The target is a Bacteroidota protein containing a thiol:disulfide interchange protein DsbD N-terminal domain.

Target sequence: MRVLLLLLLLPVLSAKAQSTFDKKIEAAARTLSCALPDEREPVTLNAMLVNEKDSIAVIVKAALAPGWHIYQYVPQNLPYIPIDHVLQLPKSITAVGGWIKTDPASSANDPGVLIYENEAVFIHKALRIENNGKDTIVAGLYYQTCNLRQCLPPVEKTFNLVPGK

Starting nanobody, numbered sequentially: EVQLLESGGGEVQPGGSLRLSCAASGFTFSKYMMSWYRQAPGKQREWVSIINPLGAALYAESVKGRFTISRDNAKNTLYLQMSSLRAEDTAVYYCAKLKRKGQNGGDYWGQGTLVTVKP

The predicted pose of the binder on its target:
């Protein structure tokens, strides 16, 4: 009777554990704040880590001033520069899967172009395979921002992130 | 190693024209976005223009209609045709190789060529 009851509970406990880490990631992504963007700095970034034991999630958030956008995808015939993600992991940490990204929107003015407006969130999972207490993760974004009248040159912004002990 | 050598700078009268060149080596020129930047005395470096491998171009608002960026992929050379020059165009002009998506490292810069627009 005890063994049979334990087997019936295992699927529920597994689902609950996975949901707990994903909920922690979602809460962190929601509360992570960026400095208020404006016409002088139309894109602001922030980044953080979420830890649960050896599981790590890297979160990068961008905030954009009204009327400004960054590019998720640009066809080769157009000169705009799409975003590129920065993720540098030490040997003690390995990437798991790919980037989880805010869904982009179609550009009204440039067919085939995909953009982010207002806010974008980028999440990458990783696994700590060794804890030496000295790990640093470098995360950030390379991007070009434009509004309807002008484009700014591309920039790279990065953060040094230290996982918990 | 990446090398970018600008030339064609000099003194010119207002309303005049100059053509800047940038000889590139140490990388596959035809695969990279290329750019011109400039720095006036006492000011921050400012973007002028970008051109992609296929020849599509963007310009800073201050130079639209006056400057034309172009490239010759067979000669590994970037150009900036400047016309209707004004005093505010006086600067050191830099050729830049922009990083490609998925590559580590930053952009690369040349040594610059001086353009002086005299009254």
């Amino acid at each position: 009777m005890r063994v049979l009851l334990l087997l019936l509970l295992l699927p529920v406990l597994s689902a609950k554990a996975q949901s707990t880490f994903d909920k922690k990631i979602e809460a962190a992504a929601r509360t992570l704040s960026c400095a208020l963007p404006d016409e002088r700095e139309p894109v602001t970034l922030n980044a953080m880590l979420v830890n649960e034991k050896d599981s790590i999630a890297v979160i990068v958030k961008a905030a954009l001033a009204p009327g400004w956008h960054i590019y998720q995808y640009v066809p080769q015939n157009l000169p705009y520069i799409p975003i590129d993600h920065v993720l540098q992991l030490p040997k003690s940490i390995t990437a798991v899967g790919g980037w989880i990204k805010t869904d982009p929107a179609s550009s009204a003015n440039d067919p085939g172009v995909l953009i982010y407006e207002n806010e974008a969130v980028f999440i990458h999972k990783a696994l700590r395979i060794e804890n030496n207490g000295k790990d640093t993760i470098v995360a950030g974004l390379y991007y070009q921002t434009c509004n309807l009248r002008q484009c700014l040159p591309p920039v790279e912004k990065t953060f040094n992130l230290v996982p918990g002990k | 190693e990446v090398q970018l050598l600008e030339s064609g700078g000099g003194e010119v009268q207002p309303g005049g024209s100059l053509r800047l060149s940038c000889a590139a080596s140490g990388f596959t020129f035809s695969k990279y976005m290329m750019s011109w930047y400039r720095q006036a005395p006492g000011k921050q470096r400012e973007w002028v223009s970008i051109i992609n491998p296929l020849g599509a171009a963007l310009y800073a608002e201050s130079v639209k209609g006056r400057f034309t960026i172009s490239r010759d992929n067979a000669k590994n050379t970037l150009y900036l045709q400047m016309s209707s020059l004004r005093a505010e165009d006086t600067a050191v002009y830099y050729c830049a190789k922009l990083k490609r998506k998925g590559q580590n490292g930053g952009d690369y810069w040349g040594q610059g060529t001086l353009v002086t627009v005299k009254p």

All structures and outcomes here are a model's predictions, untested by experiment.

Q: What happens with valine in place of the nanobody's Leu58, in CDR2?

A: The design ranks lower. Leu58 rests against the target's Pro79, Tyr80 and Cys151, and with valine the model cannot place the nanobody reliably. The shorter side chain probably fails to fill that space.

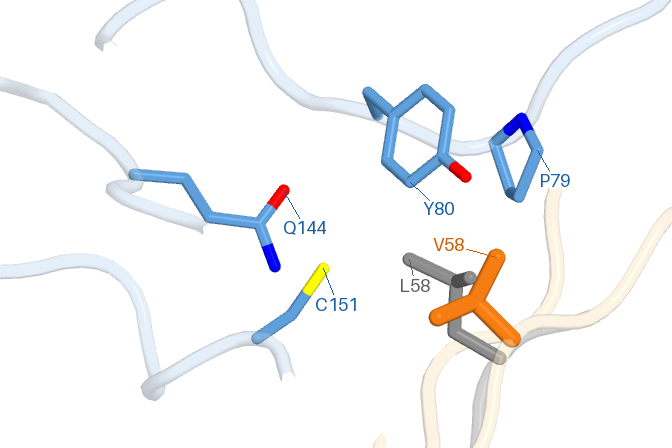
Valine (orange) in place of Leu58 (gray), with the target's Pro79, Tyr80, Gln144 and Cys151 in blue. Throughout, dashed lines are the polar contacts of just the one model drawn; a bond that most other predictions lack is treated as absent in the text.

Q: What about asparagine in place of Gly102 and leucine in place of Asp107, both in CDR3?

A: This pair also ranks lower. Gly102 makes a backbone hydrogen bond to the target's Asp84, while Asp107 has no consistent contact. The variant's position is uncertain, and neither substitution can be blamed alone.

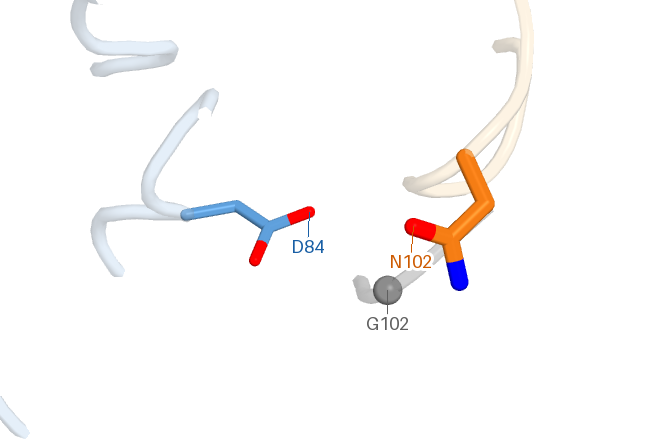
Asparagine in place of Gly102, overlaid on the earlier pose near the target's Asp84.

Q: Suppose we put tyrosine in place of Asn52, in CDR2, and methionine in place of Lys99, in CDR3?

A: By the model, binding is less likely. Asn52 hydrogen-bonds to the target's backbone at Gln76 and Leu78, while Lys99 lies against the target's Tyr142 and forms a salt bridge with its Glu156. With both replaced, no dependable complex emerges.

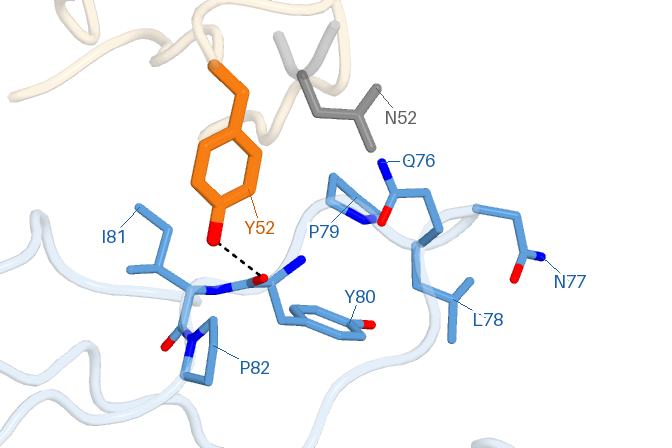
Tyrosine in place of Asn52, beside the target's Gln76 through Pro82.

Q: How does threonine fare in place of Asn52?

A: It ranks lower, with no clear placement on the target. Threonine is polar too, but its shorter, branched side chain probably cannot reproduce the amide's hydrogen bonds to the target loop.

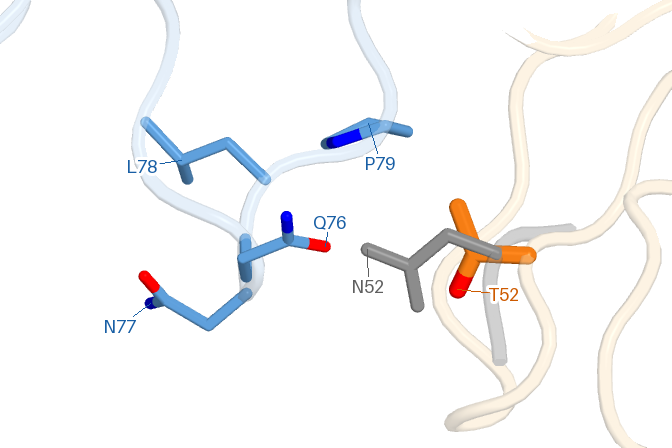
Threonine in place of Asn52, near the target's Gln76 through Pro79.

Q: And methionine in place of Lys99, by itself?

A: That alone lowers the rank and leaves the binding geometry unresolved. Methionine is long but uncharged, which suggests that the salt bridge to the target's Glu156 matters.

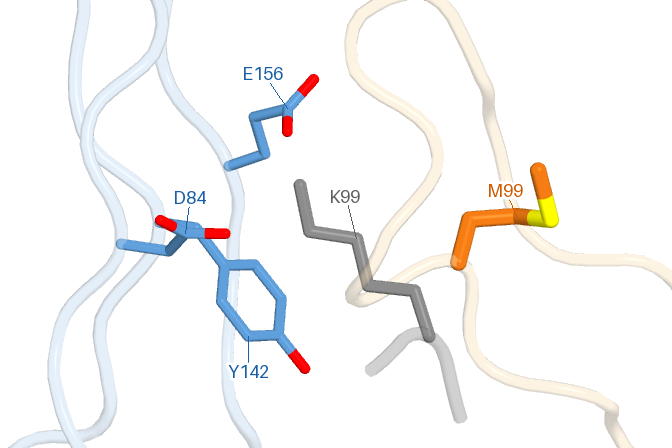
Methionine in place of Lys99, with the target's Asp84, Tyr142 and Glu156.

Q: What comes of leucine in place of Ala57, in CDR2, with phenylalanine in place of Lys99?

A: The model finds this variant less likely to bind. Ala57 only grazes the target's Pro79, whereas Lys99 supplies a salt bridge. Lost charge is a plausible cause, but the variant has no trustworthy pose, and leucine may contribute.

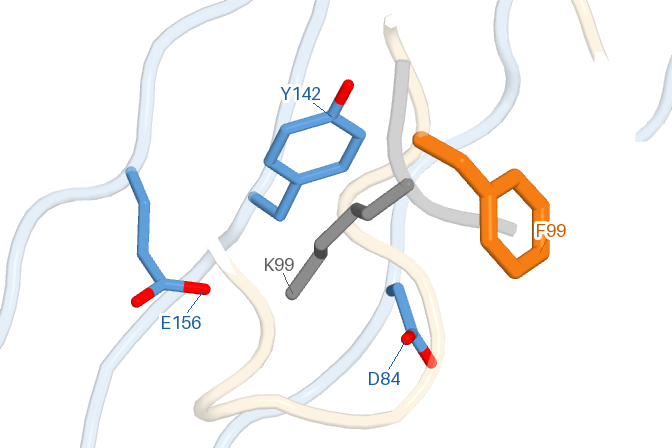
Phenylalanine in place of Lys99, overlaid on the earlier pose beside the target's Asp84, Tyr142 and Glu156.

Q: How about arginine in place of Lys99?

A: It ranks higher and becomes the parent sequence. Arg99 keeps the contacts with the target's Tyr142 and Glu156 and adds a salt bridge to its Asp84. Arginine's broad, positively charged tip seems well suited to spanning these acidic strand residues.

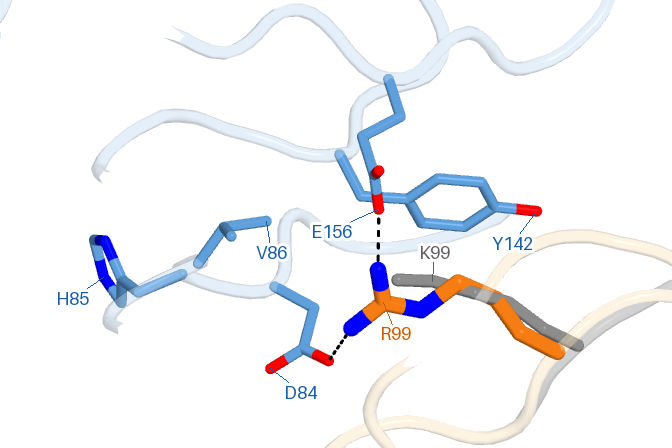
Arginine in place of Lys99, among the target's Asp84, Val86, Tyr142 and Glu156.

Q: What does methionine do in place of Ala56, in CDR2?

A: The rank is about the same, so alanine stays. Ala56 touches the target's Leu78 and Pro79, while methionine touches its Asn77 and Pro79. The larger side chain apparently just trades contacts.

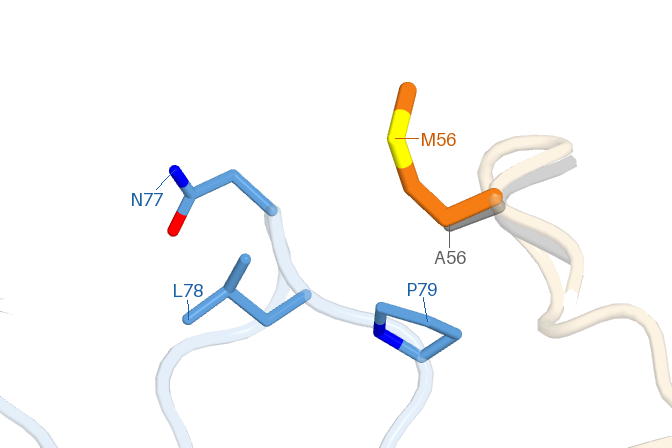
Methionine in place of Ala56, near the target's Asn77, Leu78 and Pro79.

Q: Suppose we put leucine in place of Ile50, in CDR2, and glutamate in place of Gly102?

A: Together they rank higher, and both enter the parent sequence. Leu50, like isoleucine, lightly brushes the target's Ile81, Gln144 and Pro154, and now also its Pro79. Glu102 keeps the backbone hydrogen bond to the target's Asp84. Elsewhere, the nanobody's Glu61 gains contact with the target's Gln150, while the nanobody's Trp47 loses contact with the target's Cys151. These shifts do not clearly explain the gain or credit either substitution.

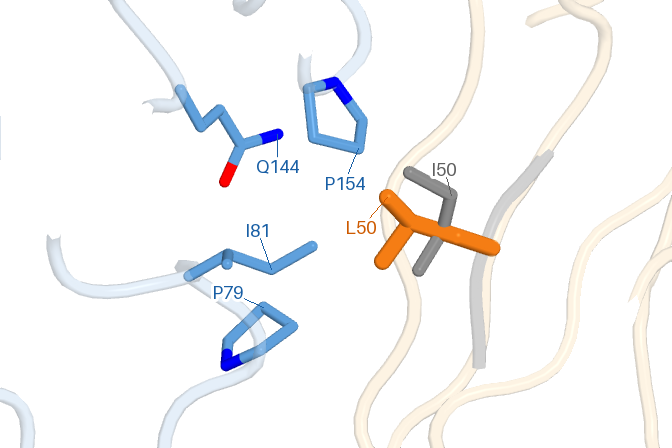
Leucine in place of Ile50, with the target's Pro79, Ile81, Gln144 and Pro154.

Q: What follows from isoleucine in place of Leu58 and lysine in place of Arg99?

A: The design ranks far lower. Ile58 keeps leucine's partners, but Lys99 loses the salt bridges and only skims the target's Tyr142. The nanobody's Glu61 also leaves the target's Gln150, although the nanobody's Leu98 meets the target's Pro154. The lost bridges may explain the drop, but lysine formed one earlier, so isoleucine could be disturbing the fit.

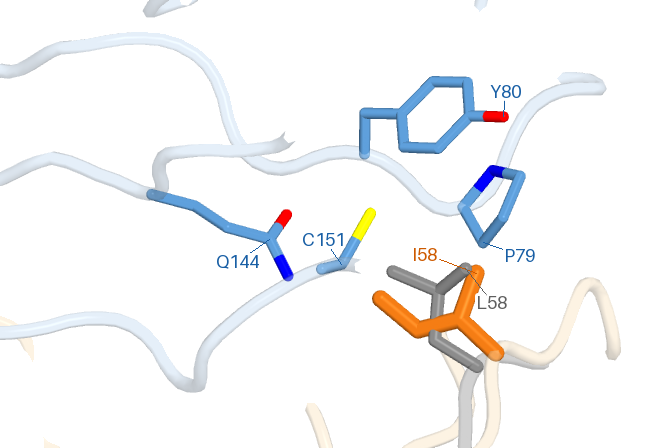
Isoleucine in place of Leu58, beside the target's Pro79, Tyr80, Gln144 and Cys151.

Q: And leucine in place of Arg99?

A: Binding is far less likely, by the model. Leucine cannot form salt bridges and hardly reaches the target's Tyr142. The nanobody's Glu61, Lys101 and Glu102 lose contacts too. Its Arg100 now engages the target's Asp84 and Tyr142, evidently without making up the loss.

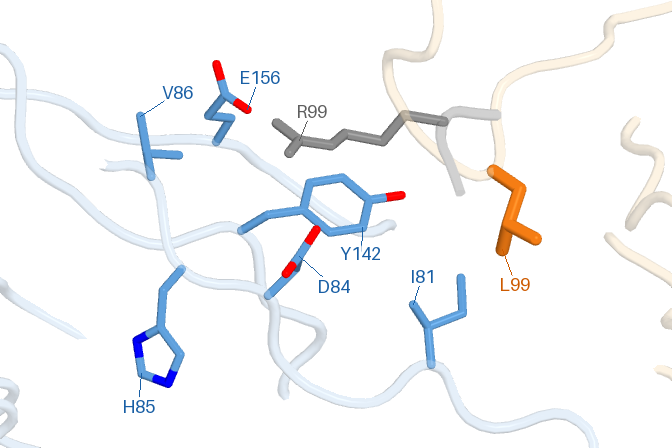
Leucine in place of Arg99, near the target's Asp84, Tyr142 and Glu156.

Q: What about phenylalanine in place of Met33, in CDR1, with glycine in place of Glu102?

A: This step ranks higher, and both substitutions carry forward. Met33 contacts only Ile81 on the target, whereas Phe33 covers its Pro79, Tyr80 and Ile81. Gly102 retains the backbone hydrogen bond to the target's Asp84. An aromatic ring plausibly suits this hydrophobic loop, though its effect cannot be separated from glycine's.

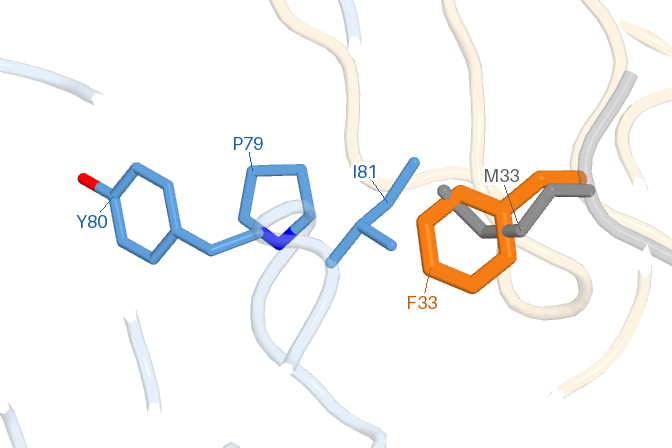
Phenylalanine in place of Met33, with the target's Pro79, Tyr80 and Ile81.

Q: How do histidine in place of Phe33 and tyrosine in place of Asn52 fare?

A: They rank far lower, and the model settles on no convincing complex. Histidine is more polar than the ring it replaces, and tyrosine is probably too bulky to mimic asparagine against the target's backbone. Either or both could be responsible.

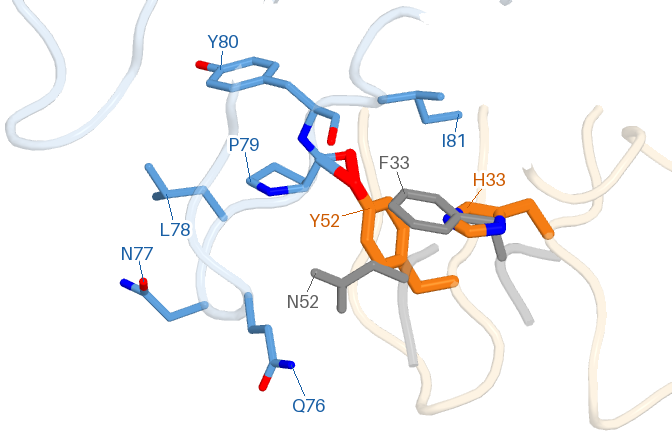
Tyrosine in place of Asn52 and histidine in place of Phe33, along the target's Gln76 through Ile81.

Q: What happens with only lysine in place of Arg99?

A: The rank is essentially unchanged, and the parent sequence keeps arginine. Here lysine bridges the target's Asp84 and Glu156 and lies against its Tyr142, just as arginine does. Apparently either can serve, with lysine depending more on the surrounding sequence.

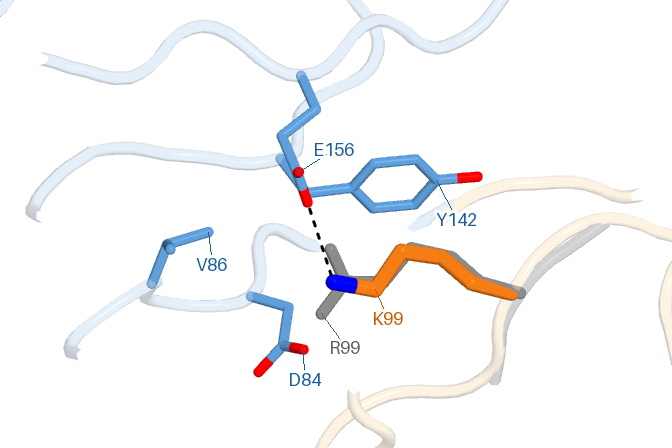
Lysine in place of Arg99, among the target's Asp84, Val86, Tyr142 and Glu156.

Q: Suppose we combine leucine in place of Arg99 with valine in place of Asp107?

A: The combination ranks lower. Leu99 makes a backbone hydrogen bond to the target's Tyr142, but the salt bridges vanish. Val107 lacks aspartate's faint contact with that tyrosine, and the nanobody's Phe33 loses the target's Tyr80. Missing charge at position 99 again seems a likely cause, though valine's part is unknown.

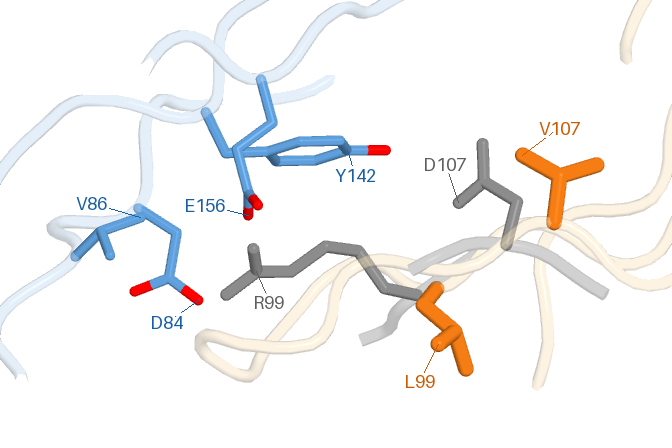
Leucine in place of Arg99 and valine in place of Asp107, with the target's Asp84, Val86, Tyr142 and Glu156.

Q: What does aspartate do in place of Asn52?

A: The model rates binding far less likely and cannot position the nanobody with confidence. Aspartate has nearly asparagine's shape, but its side chain is negative and cannot donate hydrogen bonds. The target's backbone at Gln76 and Leu78 probably needs that donor.

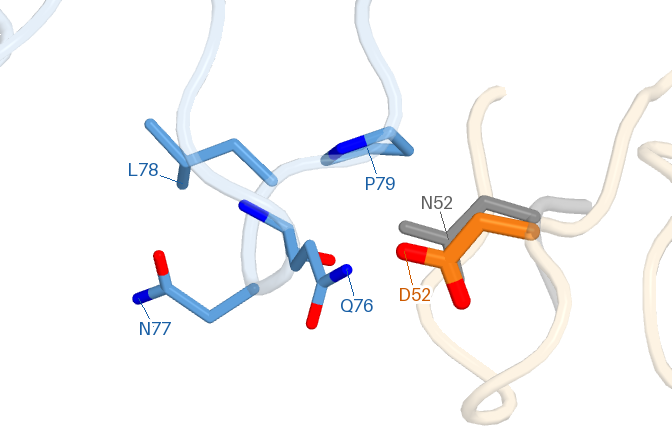
Aspartate in place of Asn52, beside the target's Gln76 through Pro79.

The best design comes from step 12 and ranks far higher than the start, with a confidently predicted interface. It carries phenylalanine in place of Met33, leucine in place of Ile50 and arginine in place of Lys99.

Final sequence: EVQLLESGGGEVQPGGSLRLSCAASGFTFSKYFMSWYRQAPGKQREWVSLINPLGAALYAESVKGRFTISRDNAKNTLYLQMSSLRAEDTAVYYCAKLRRKGQNGGDYWGQGTLVTVKP

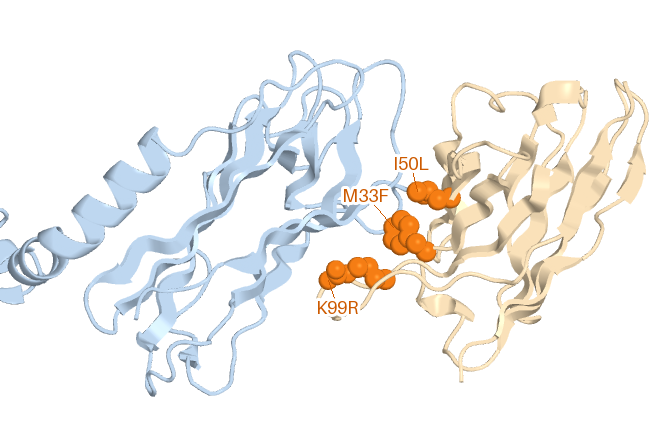
The final complex, with the target pale blue, the nanobody pale orange and side chains that differ from the start as orange spheres.

The predictions favor a binder that holds the target's loop from Gln76 to Ile81 while pairing with its acidic Asp84 and Glu156. At the loop, they favor the nanobody's Asn52 as a neutral hydrogen-bonding amide, with hydrophobic Leu58 and aromatic Phe33 alongside. Phe33 and the lightly contacting Leu50 are less certain preferences, since each arrives with another substitution. At the acidic patch, the model prefers a long, positive side chain at nanobody position 99, most consistently arginine, supported by Lys101 and the backbone of Gly102. The nanobody's Trp47, Leu54 and Ala56 complete the packing, with no predicted benefit from methionine at 56. The changes to avoid, by the model, are an uncharged residue at 99, threonine or aspartate (and probably tyrosine) at 52, and valine (and possibly isoleucine) at 58.